Designing a nanobody against an enterobacterial porin

A tryptophan lies on one face of this Enterobacteriaceae porin, its broad ring set among β-strands that mix small, aromatic and charged side chains. What should a nanobody place against such a surface? Every structure and outcome here comes from prediction, and none has been measured.

Target sequence: KSSIYSTKPNKTQNFEAVLQYQFDFGLRPSIGYSYSKALDVAGYKDSDRLNYIEIGTWYYFNKNMNVYTAYQINLLDKSDYVLAHGLNTDDQLAVGIVYQF

Starting nanobody: QVQLVESGGGMVQPGGSLRLSCAASGFAIIQYDMSWVRRAPGKGPEWVSTIRALFGTTSYAESVEGRFTISRDNAKNTLYLQMNSLKPEDTALYYCAKAADQYRHYEYDYWGQGTQVTVSS

Predicted structure:
């Protein structure tokens, strides 16, 4: 069973933007921004929970195999909410290979 | 062909635990946001939890935060939901869902048939 369906988290305010392009020869550069604010959390004022820029590049050899690199620039400040919930505030790097048959 | 198969549901008493699994094929789960969505009897779909592509940032609905843990095993291409301290209001059909693309969060293009979780005395 498949179809496009959308369900958004309750009690959050979110903003997301992306710019990417899939070249025919297999390269897909991308840049995205993701922001989320938790609303009406007991014991805390409305608090940021996600705030980052993500830059990524995928290269597809075929439908079964790709390599990727991505870097997340974390803009989330260490608020009381962030620390209490153990949310990540560090930059992150990912490099990987996907093989599926 | 993208396919998602949920399992691990059942009947438990309040306070009990279950671990749901979602076996994915046709795509690599690390490359897409993966979510659990549930439908209680007579209600529309309710988002439960998401693990984001690549870096695995997790988020939870307030009603389940602290009790449920989403995780994935990229080698087995399988998504999990560990559900602890279950309450009667957690009774629902639980679906795993694949994001439509790598940056459109909370828009899903595939999900399975679901696995039933029933929490009652």
């Amino acid at each position: 069973k498949s179809s496009i369906y959308s369900t958004k988290p309750n009690k959050t305010q979110n903003f997301e933007a992306v710019l990417q392009y899939q070249f025919d020869f297999g390269l897909r550069p991308s840049i995205g921004y993701s922001y989320s604010k938790a609303l009406d959390v007991a014991g805390y004022k409305d608090s940021d929970r996600l705030n980052y820029i993500e830059i990524g590049t995928w290269y597809y050899f075929n439908k079964n195999m790709n390599v990727y690199t991505a870097y997340q620039i974390n803009l989330l400040d260490k608020s009381d909410y962030v620390l209490a919930h153990g949310l990540n505030t560090d930059d992150q790097l990912a490099v990987g290979i996907v093989y599926q048959f | 062909q993208v396919q998602l198969v949920e399992s691990g549901g059942g009947m438990v008493q309040p306070g009990g635990s279950l671990r749901l699994s979602c076996a994915a094929s046709g795509f690599a789960i690390i490359q897409y946001d993966m979510s659990w969505v549930r439908r209680a009897p007579g209600k529309g779909p309710e988002w439960v939890s998401t693990i984001r592509a690549l870096f695995g940032t997790t988020s939870y609905a307030e009603s389940v935060e602290g009790r449920f843990t989403i995780s994935r095993d990229n080698a087995k291409n399988t998504l999990y939901l560990q559900m602890n301290s279950l309450k009667p209001e957690d009774t629902a059909l639980y679906y795993c869902a694949k994001a439509a693309d790598q940056y459109r969060h909370y828009e899903y293009d595939y999900w399975g048939q679901g696995t039933q979780v029933t929490v009652s005395s």

Residues are numbered sequentially along each chain, without an antibody numbering scheme. Edits are always in the binder, and each variant is made from and compared with the parent sequence, the best design so far.

Binder Leu54 in CDR2 rests on target Trp58 and Tyr68, while Tyr106 and Tyr108 in CDR3 pair their backbones with target Thr7 and Tyr5. What follows from L54P, Y106F and Y108S? The variant is computed to be strongly unfavorable, with no reliable pose. Proline may distort CDR2 and serine gives up an aromatic ring, but their effects cannot be separated.

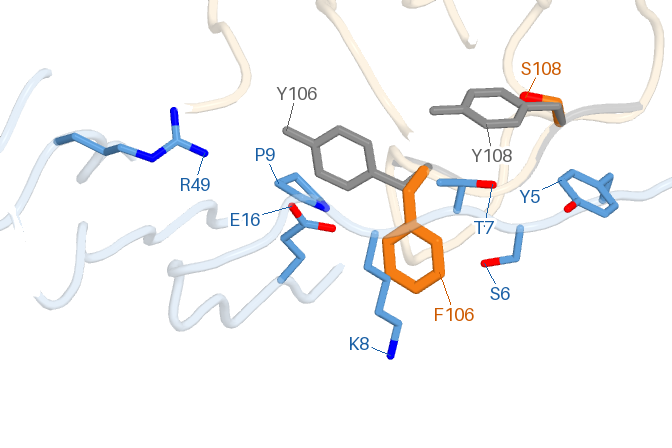
Y106F and Y108S are overlaid on the parent pose near target Tyr5, Thr7 and Pro9, with old side chains gray, new ones orange and target residues blue. Here and below, any dashes link polar atoms that lie close in one sampled model; the text follows the consensus of the predictions, so the two can differ.

How about Q31I with Y106E, given that CDR1's Gln31 hydrogen-bonds to target Asn66 and binder Tyr106 holds target Ser6, Thr7 and Pro9? This pair is computed to be unfavorable. Ile31 packs against target Trp58, Tyr68 and Val98, but Glu106 finds no steady partner and binder Tyr108 loses its backbone pairing. A looser hold on the target's N-terminal segment probably outweighs the new packing.

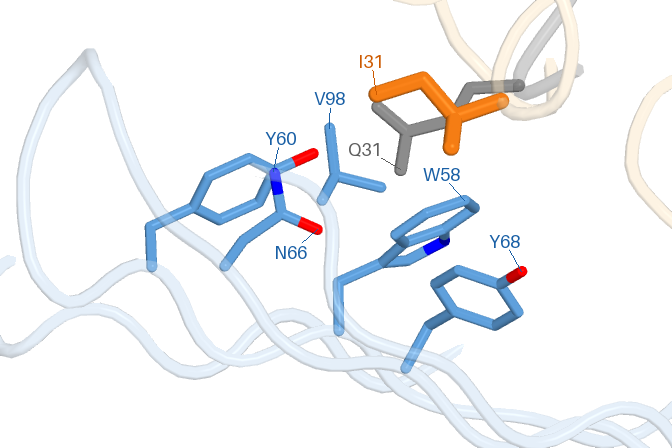
Q31I appears beside target Trp58, Asn66, Tyr68 and Val98.

Binder Ala28 meets target Val98 and Gln100, and binder Glu107 grazes target Tyr5 and Ser6. What do A28Q and E107Q do alongside Y106L? They are computed to be unfavorable. The pose shifts, Gln28 only brushes target Tyr99, and neither Leu106 nor Gln107 keeps steady contact. Binder Tyr108 comes unpaired again, suggesting that hydrophobicity alone is insufficient at 106.

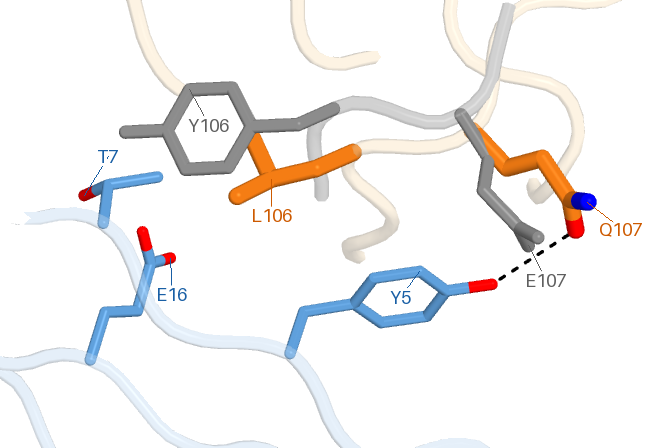
Y106L and E107Q are shown near target Tyr5 and Thr7, with the parent laid onto the variant's pose.

CDR2's Arg52 forms a salt bridge with target Glu16 and hydrogen bonds with target Ser34 and Tyr52. How does R52Q fare with Y106A? The combination is computed to be unfavorable. In a shifted pose, Gln52 keeps only the bond to target Tyr52, and Ala106 disengages. Binder Tyr108 again loses its pairing, which points to Tyr106 as a support for the neighboring backbone.

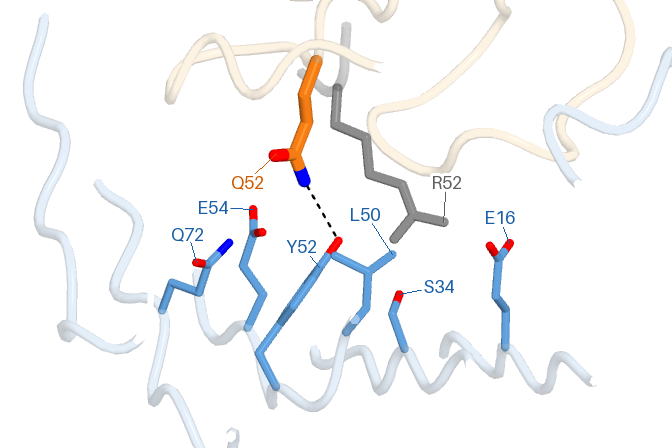
R52Q is drawn with target Glu16, Ser34 and Tyr52.

What of I30L and T57V, where binder Ile30 skims target Tyr68 and Val98, and binder Thr57 skims target Leu50? The result is computed to be about neutral, so the parent sequence stays. Leu30 remains marginal, while Val57 packs against target Leu50 and Tyr52. Binder Tyr103 loses a hydrogen bond and Gln102 gains one, so small changes may cancel.

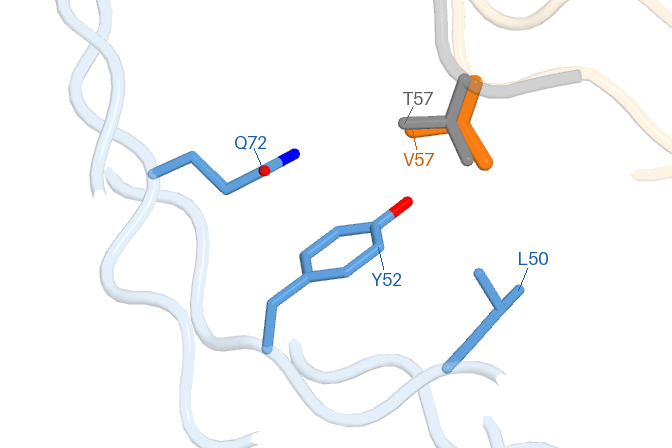
T57V sits beside target Leu50, Tyr52 and Gln72.

In CDR3, Tyr103 covers target Val18, Gln20 and Ser30, while Tyr108 and Tyr110 lie against target Tyr5 and Ser2. What happens with Y103V, Y108P and Y110P? This variant is computed to be unfavorable and cannot be placed with confidence. Three rings are gone, and proline lacks the amide hydrogen used in backbone pairing, either of which could matter.

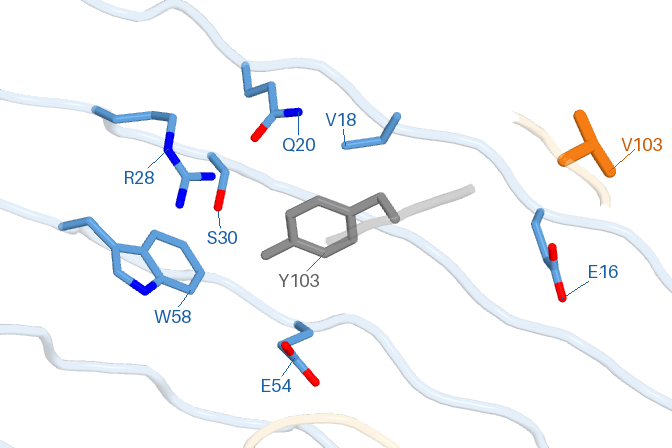
Y103V is overlaid on the parent pose near target Val18, Gln20 and Ser30.

CDR2's Phe55 nestles among target Ala70, Gln72, Ala94 and their neighbors, and binder Ser59 grazes target Arg49. How do F55H and S59R fare with Y108H, at the partner of target Tyr5? Together they are computed to be strongly unfavorable. No dependable pose emerges, though histidine may be too polar to replace phenylalanine over those alanines.

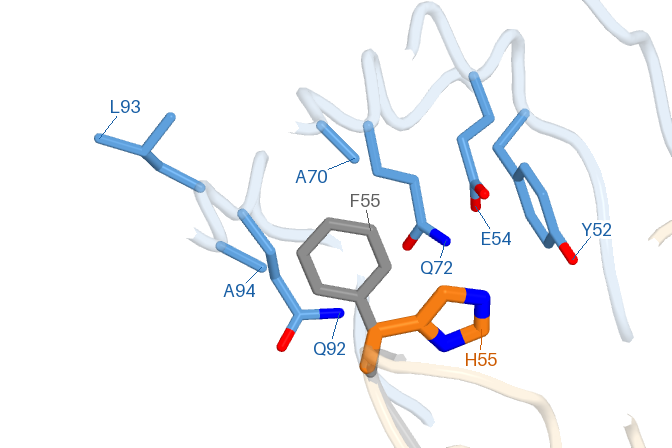
F55H is overlaid on the parent pose among target Ala70, Gln72 and Ala94.

CDR3's Ala100 and Arg104 have no steady contacts, whereas binder Arg52 has its salt bridge. What comes of R52H, A100I and R104Y? The trio is computed to be favorable and becomes the parent sequence. His52 rests on target Leu50, Ile100 brushes target Ile4, and Tyr104 covers target Glu16 and Val18. Binder His105 now bonds to target Ser34 and Tyr52, so CDR3 plausibly takes over part of the arginine's role while adding packing.

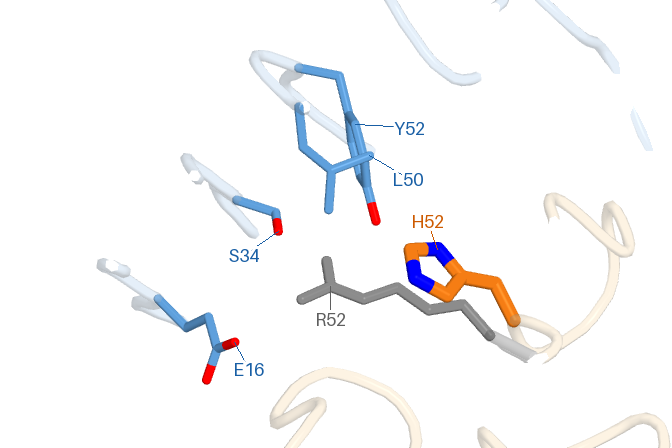
R52H is shown with target Glu16, Ser34, Leu50 and Tyr52.

Binder Leu54 still lies on target Trp58 and Tyr68, and binder Thr57 now grazes target Gln92. What if L54G and T57Y redistribute CDR2's bulk? That is computed to be strongly unfavorable, leaving the pose uncertain. Glycine removes the leucine's packing and may loosen the loop, although tyrosine could also crowd the interface.

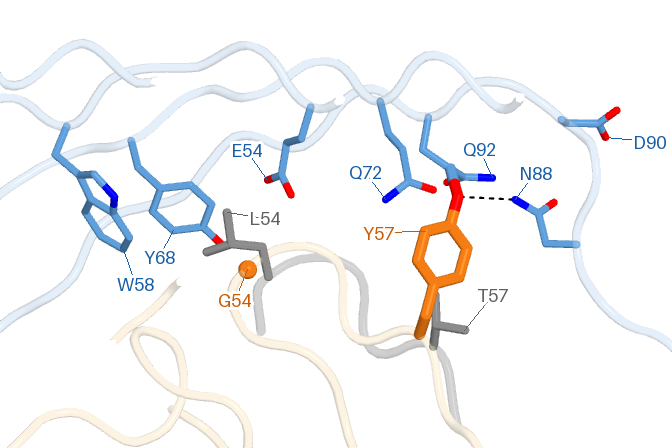
L54G and T57Y appear near target Trp58, Tyr68 and Gln92.

Binder Phe27 brushes target Gln100, Tyr103 reaches across the target's strands from Val18 to Trp58, and Tyr108 holds target Tyr5 and Thr7. Where do F27L, Y103P and Y108M lead? The variant is computed to be strongly unfavorable. Leu27 stays peripheral, but the pose moves, Pro103 makes only glancing contact and Met108 has no steady partner. Losing the two tyrosines is the likeliest cause.

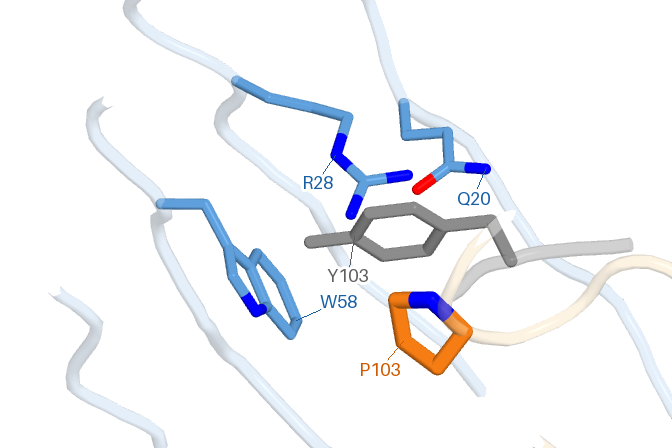
Y103P is shown near target Gln20, Arg28 and Trp58, with the parent laid onto the variant's pose.

With binder His52 on target Leu50 and binder Gln102 just reaching target Arg28, Trp58 and Tyr60, what do H52R and Q102Y bring? They are computed to be unfavorable. Arg52 regains its salt bridge and Tyr102 bonds to target Glu54, yet binder Tyr103 loses that glutamate and Tyr104 leaves target Glu16 and Val18. The new side chains seem to compete with existing ones.

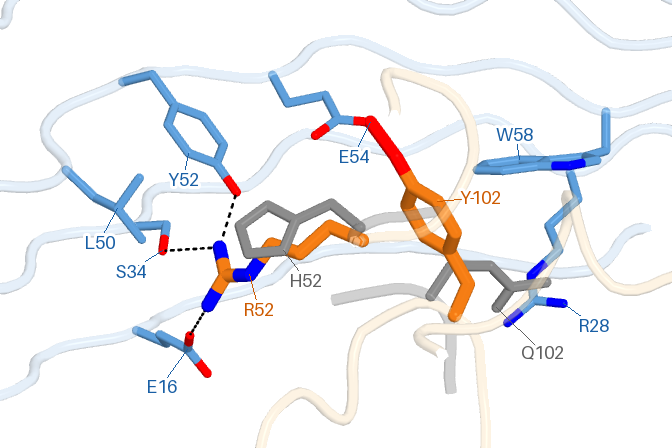
H52R and Q102Y are drawn with target Glu16, Glu54 and Trp58.

In CDR1, Ile30 lightly touches target Tyr68 and Val98, and Asp33 has no steady partner. How do I30Y and D33H turn out? This pair is computed to be favorable, and both edits are carried forward. Tyr30 packs against target Val98, while binder His52 trades target Leu50 for a hydrogen bond to target Glu54. His33 makes no steady contact, so any contribution from it is probably indirect.

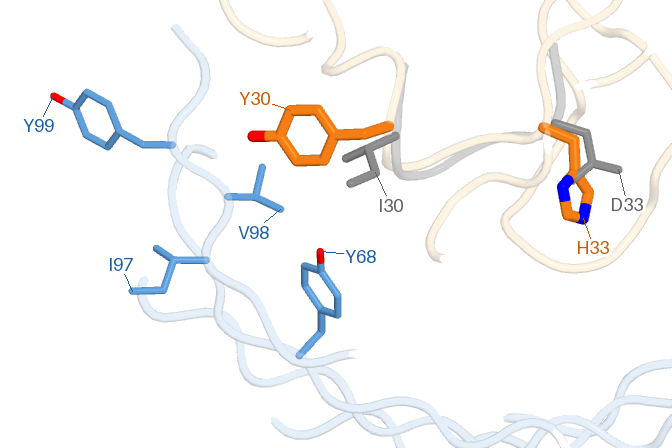
I30Y and D33H are shown with target Tyr68 and Val98.

Now that binder His52 bonds to target Glu54 and binder Gln102 rests on target Trp58, how do H52R and Q102Y fare? Here they are computed to be strongly unfavorable. Arg52 again reaches target Glu16 and Tyr102 stays on the tryptophan, but hydrogen bonds to target Glu54, Ser30 and His85 disappear. The salt bridge apparently cannot repay that disruption.

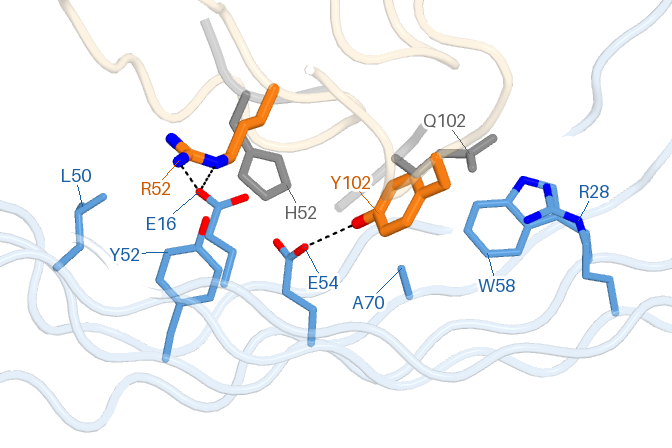
H52R and Q102Y appear among target Glu16, Tyr52, Glu54 and Trp58.

Binder Gln31 lies against target Val98, and the backbone of CDR3's Asp109 bonds to target Ser2. What is the effect of Q31F and D109L? It is computed to be strongly unfavorable. With no trustworthy pose, the contacts do not explain why.

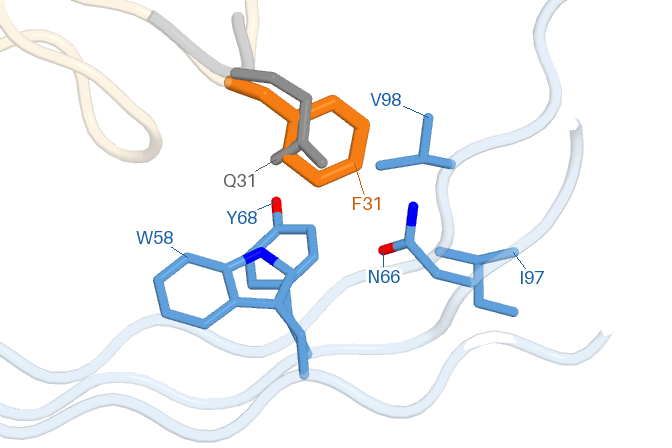
Q31F is overlaid on the parent pose near target Asn66, Tyr68 and Val98.

Binder Tyr103 spans the strands and bonds to target Ser30, while binder His105 bonds to target Glu16, Ser34 and Tyr52. What about Y103L with H105P? These edits are computed to be strongly unfavorable, and the pose is unresolved. Neither new side chain can hydrogen-bond, which probably suits this partly polar surface poorly.

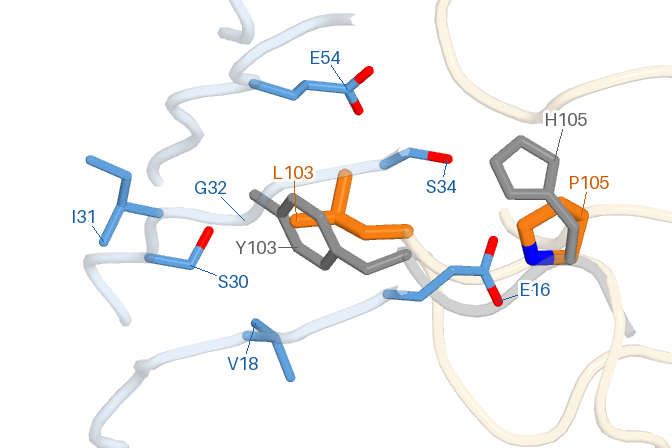
Y103L and H105P are overlaid on the parent pose near target Glu16, Ser30 and Ser34.

Binder Phe55 fills the patch around target Ala70, and binder Tyr106 now also reaches target Lys8, Asn14 and Arg49. How does the design respond to F55M and Y106S? The change is computed to be strongly unfavorable, with no convincing placement. Flexible methionine and small serine presumably cannot reproduce the packing of flat rings, though neither edit is isolated.

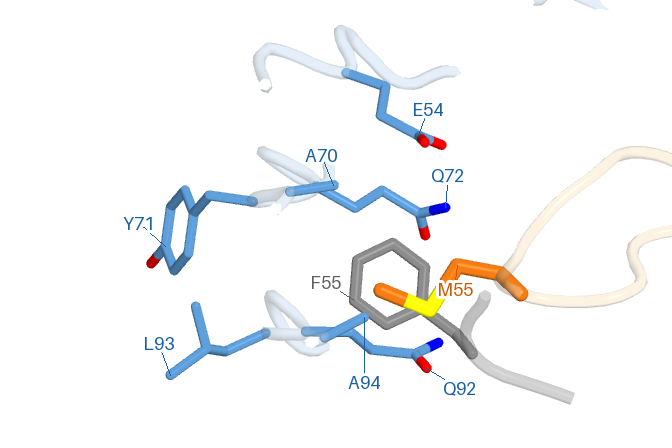
F55M is drawn among target Ala70, Gln72, Gln92 and Ala94.

CDR1's Phe27 only grazes target Gln100, and CDR3's Ala99 has no steady contact. What do F27Y and A99G do? They are computed to be favorable and join the parent sequence. Tyr27 and Gly99 engage no more than their predecessors, so their own contacts offer no explanation. Binder Gln102 gains a hydrogen bond to target Arg28, perhaps because glycine lets CDR3 settle differently.

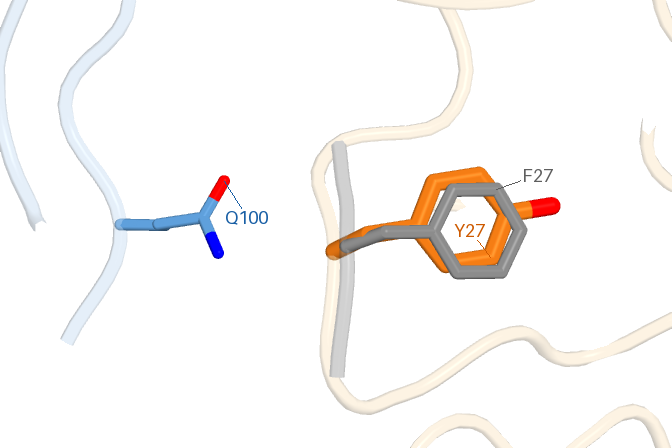
F27Y is shown beside target Gln100.

Binder Tyr103 covers target Val18, Ser30, Gly32, Glu54 and Trp58, and binder Tyr104 covers target Glu16, Ala17 and Val18. What results from Y103K and Y104I? The variant is computed to be strongly unfavorable. Lys103 forms a salt bridge with target Glu54 but leaves Gly32 and Trp58, and Ile104 loses target Ala17. Broad aromatic coverage seems to count for more here than a charge pair.

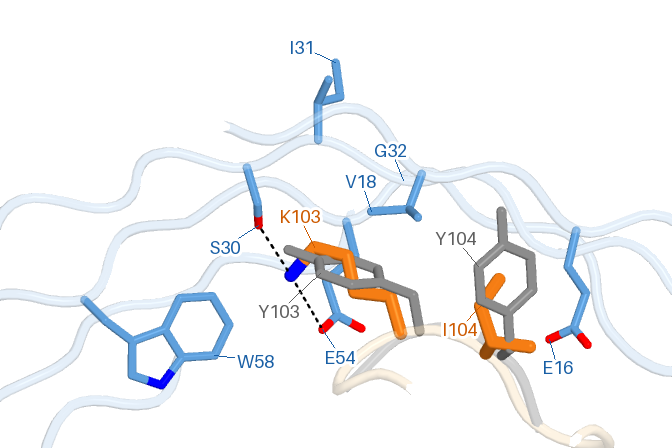
Y103K and Y104I appear with target Glu16, Val18, Glu54 and Trp58.

The best design overall carries F27Y, I30Y, D33H, R52H, A99G, A100I and R104Y. It is computed to be far more favorable than the start, and its interface is predicted with confidence.

Final nanobody: QVQLVESGGGMVQPGGSLRLSCAASGYAIYQYHMSWVRRAPGKGPEWVSTIHALFGTTSYAESVEGRFTISRDNAKNTLYLQMNSLKPEDTALYYCAKGIDQYYHYEYDYWGQGTQVTVSS

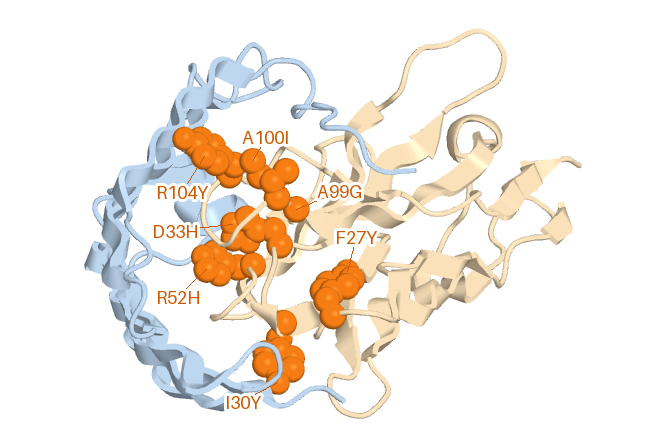
The final complex shows the target in pale blue and the binder in pale orange, with side chains that differ from the start as orange spheres.

What, then, does this porin want? Across its strands, the predictions favor flat rings: binder Phe55 over target Ala70 and Ala94, binder Tyr103 between target Val18 and Trp58, and binder Tyr104 over target Glu16 and Val18. They also favor hydrophobic binder Leu54 against target Trp58 and Tyr68, binder Tyr30 on target Val98, and hydrogen-bonding histidines at binder positions 52 and 105 facing target Glu54 and Glu16. Along the target's N-terminal segment, they favor binder Tyr106 and Tyr108, which combine backbone pairing with ring packing.

Because the edits come in groups, these individual roles remain inferences. The predictions nonetheless lean against putting proline in the contacting loops, stripping the central aromatic side chains, or adding a salt bridge that displaces existing contacts. They favor keeping that core intact and building from the lightly engaged positions around it.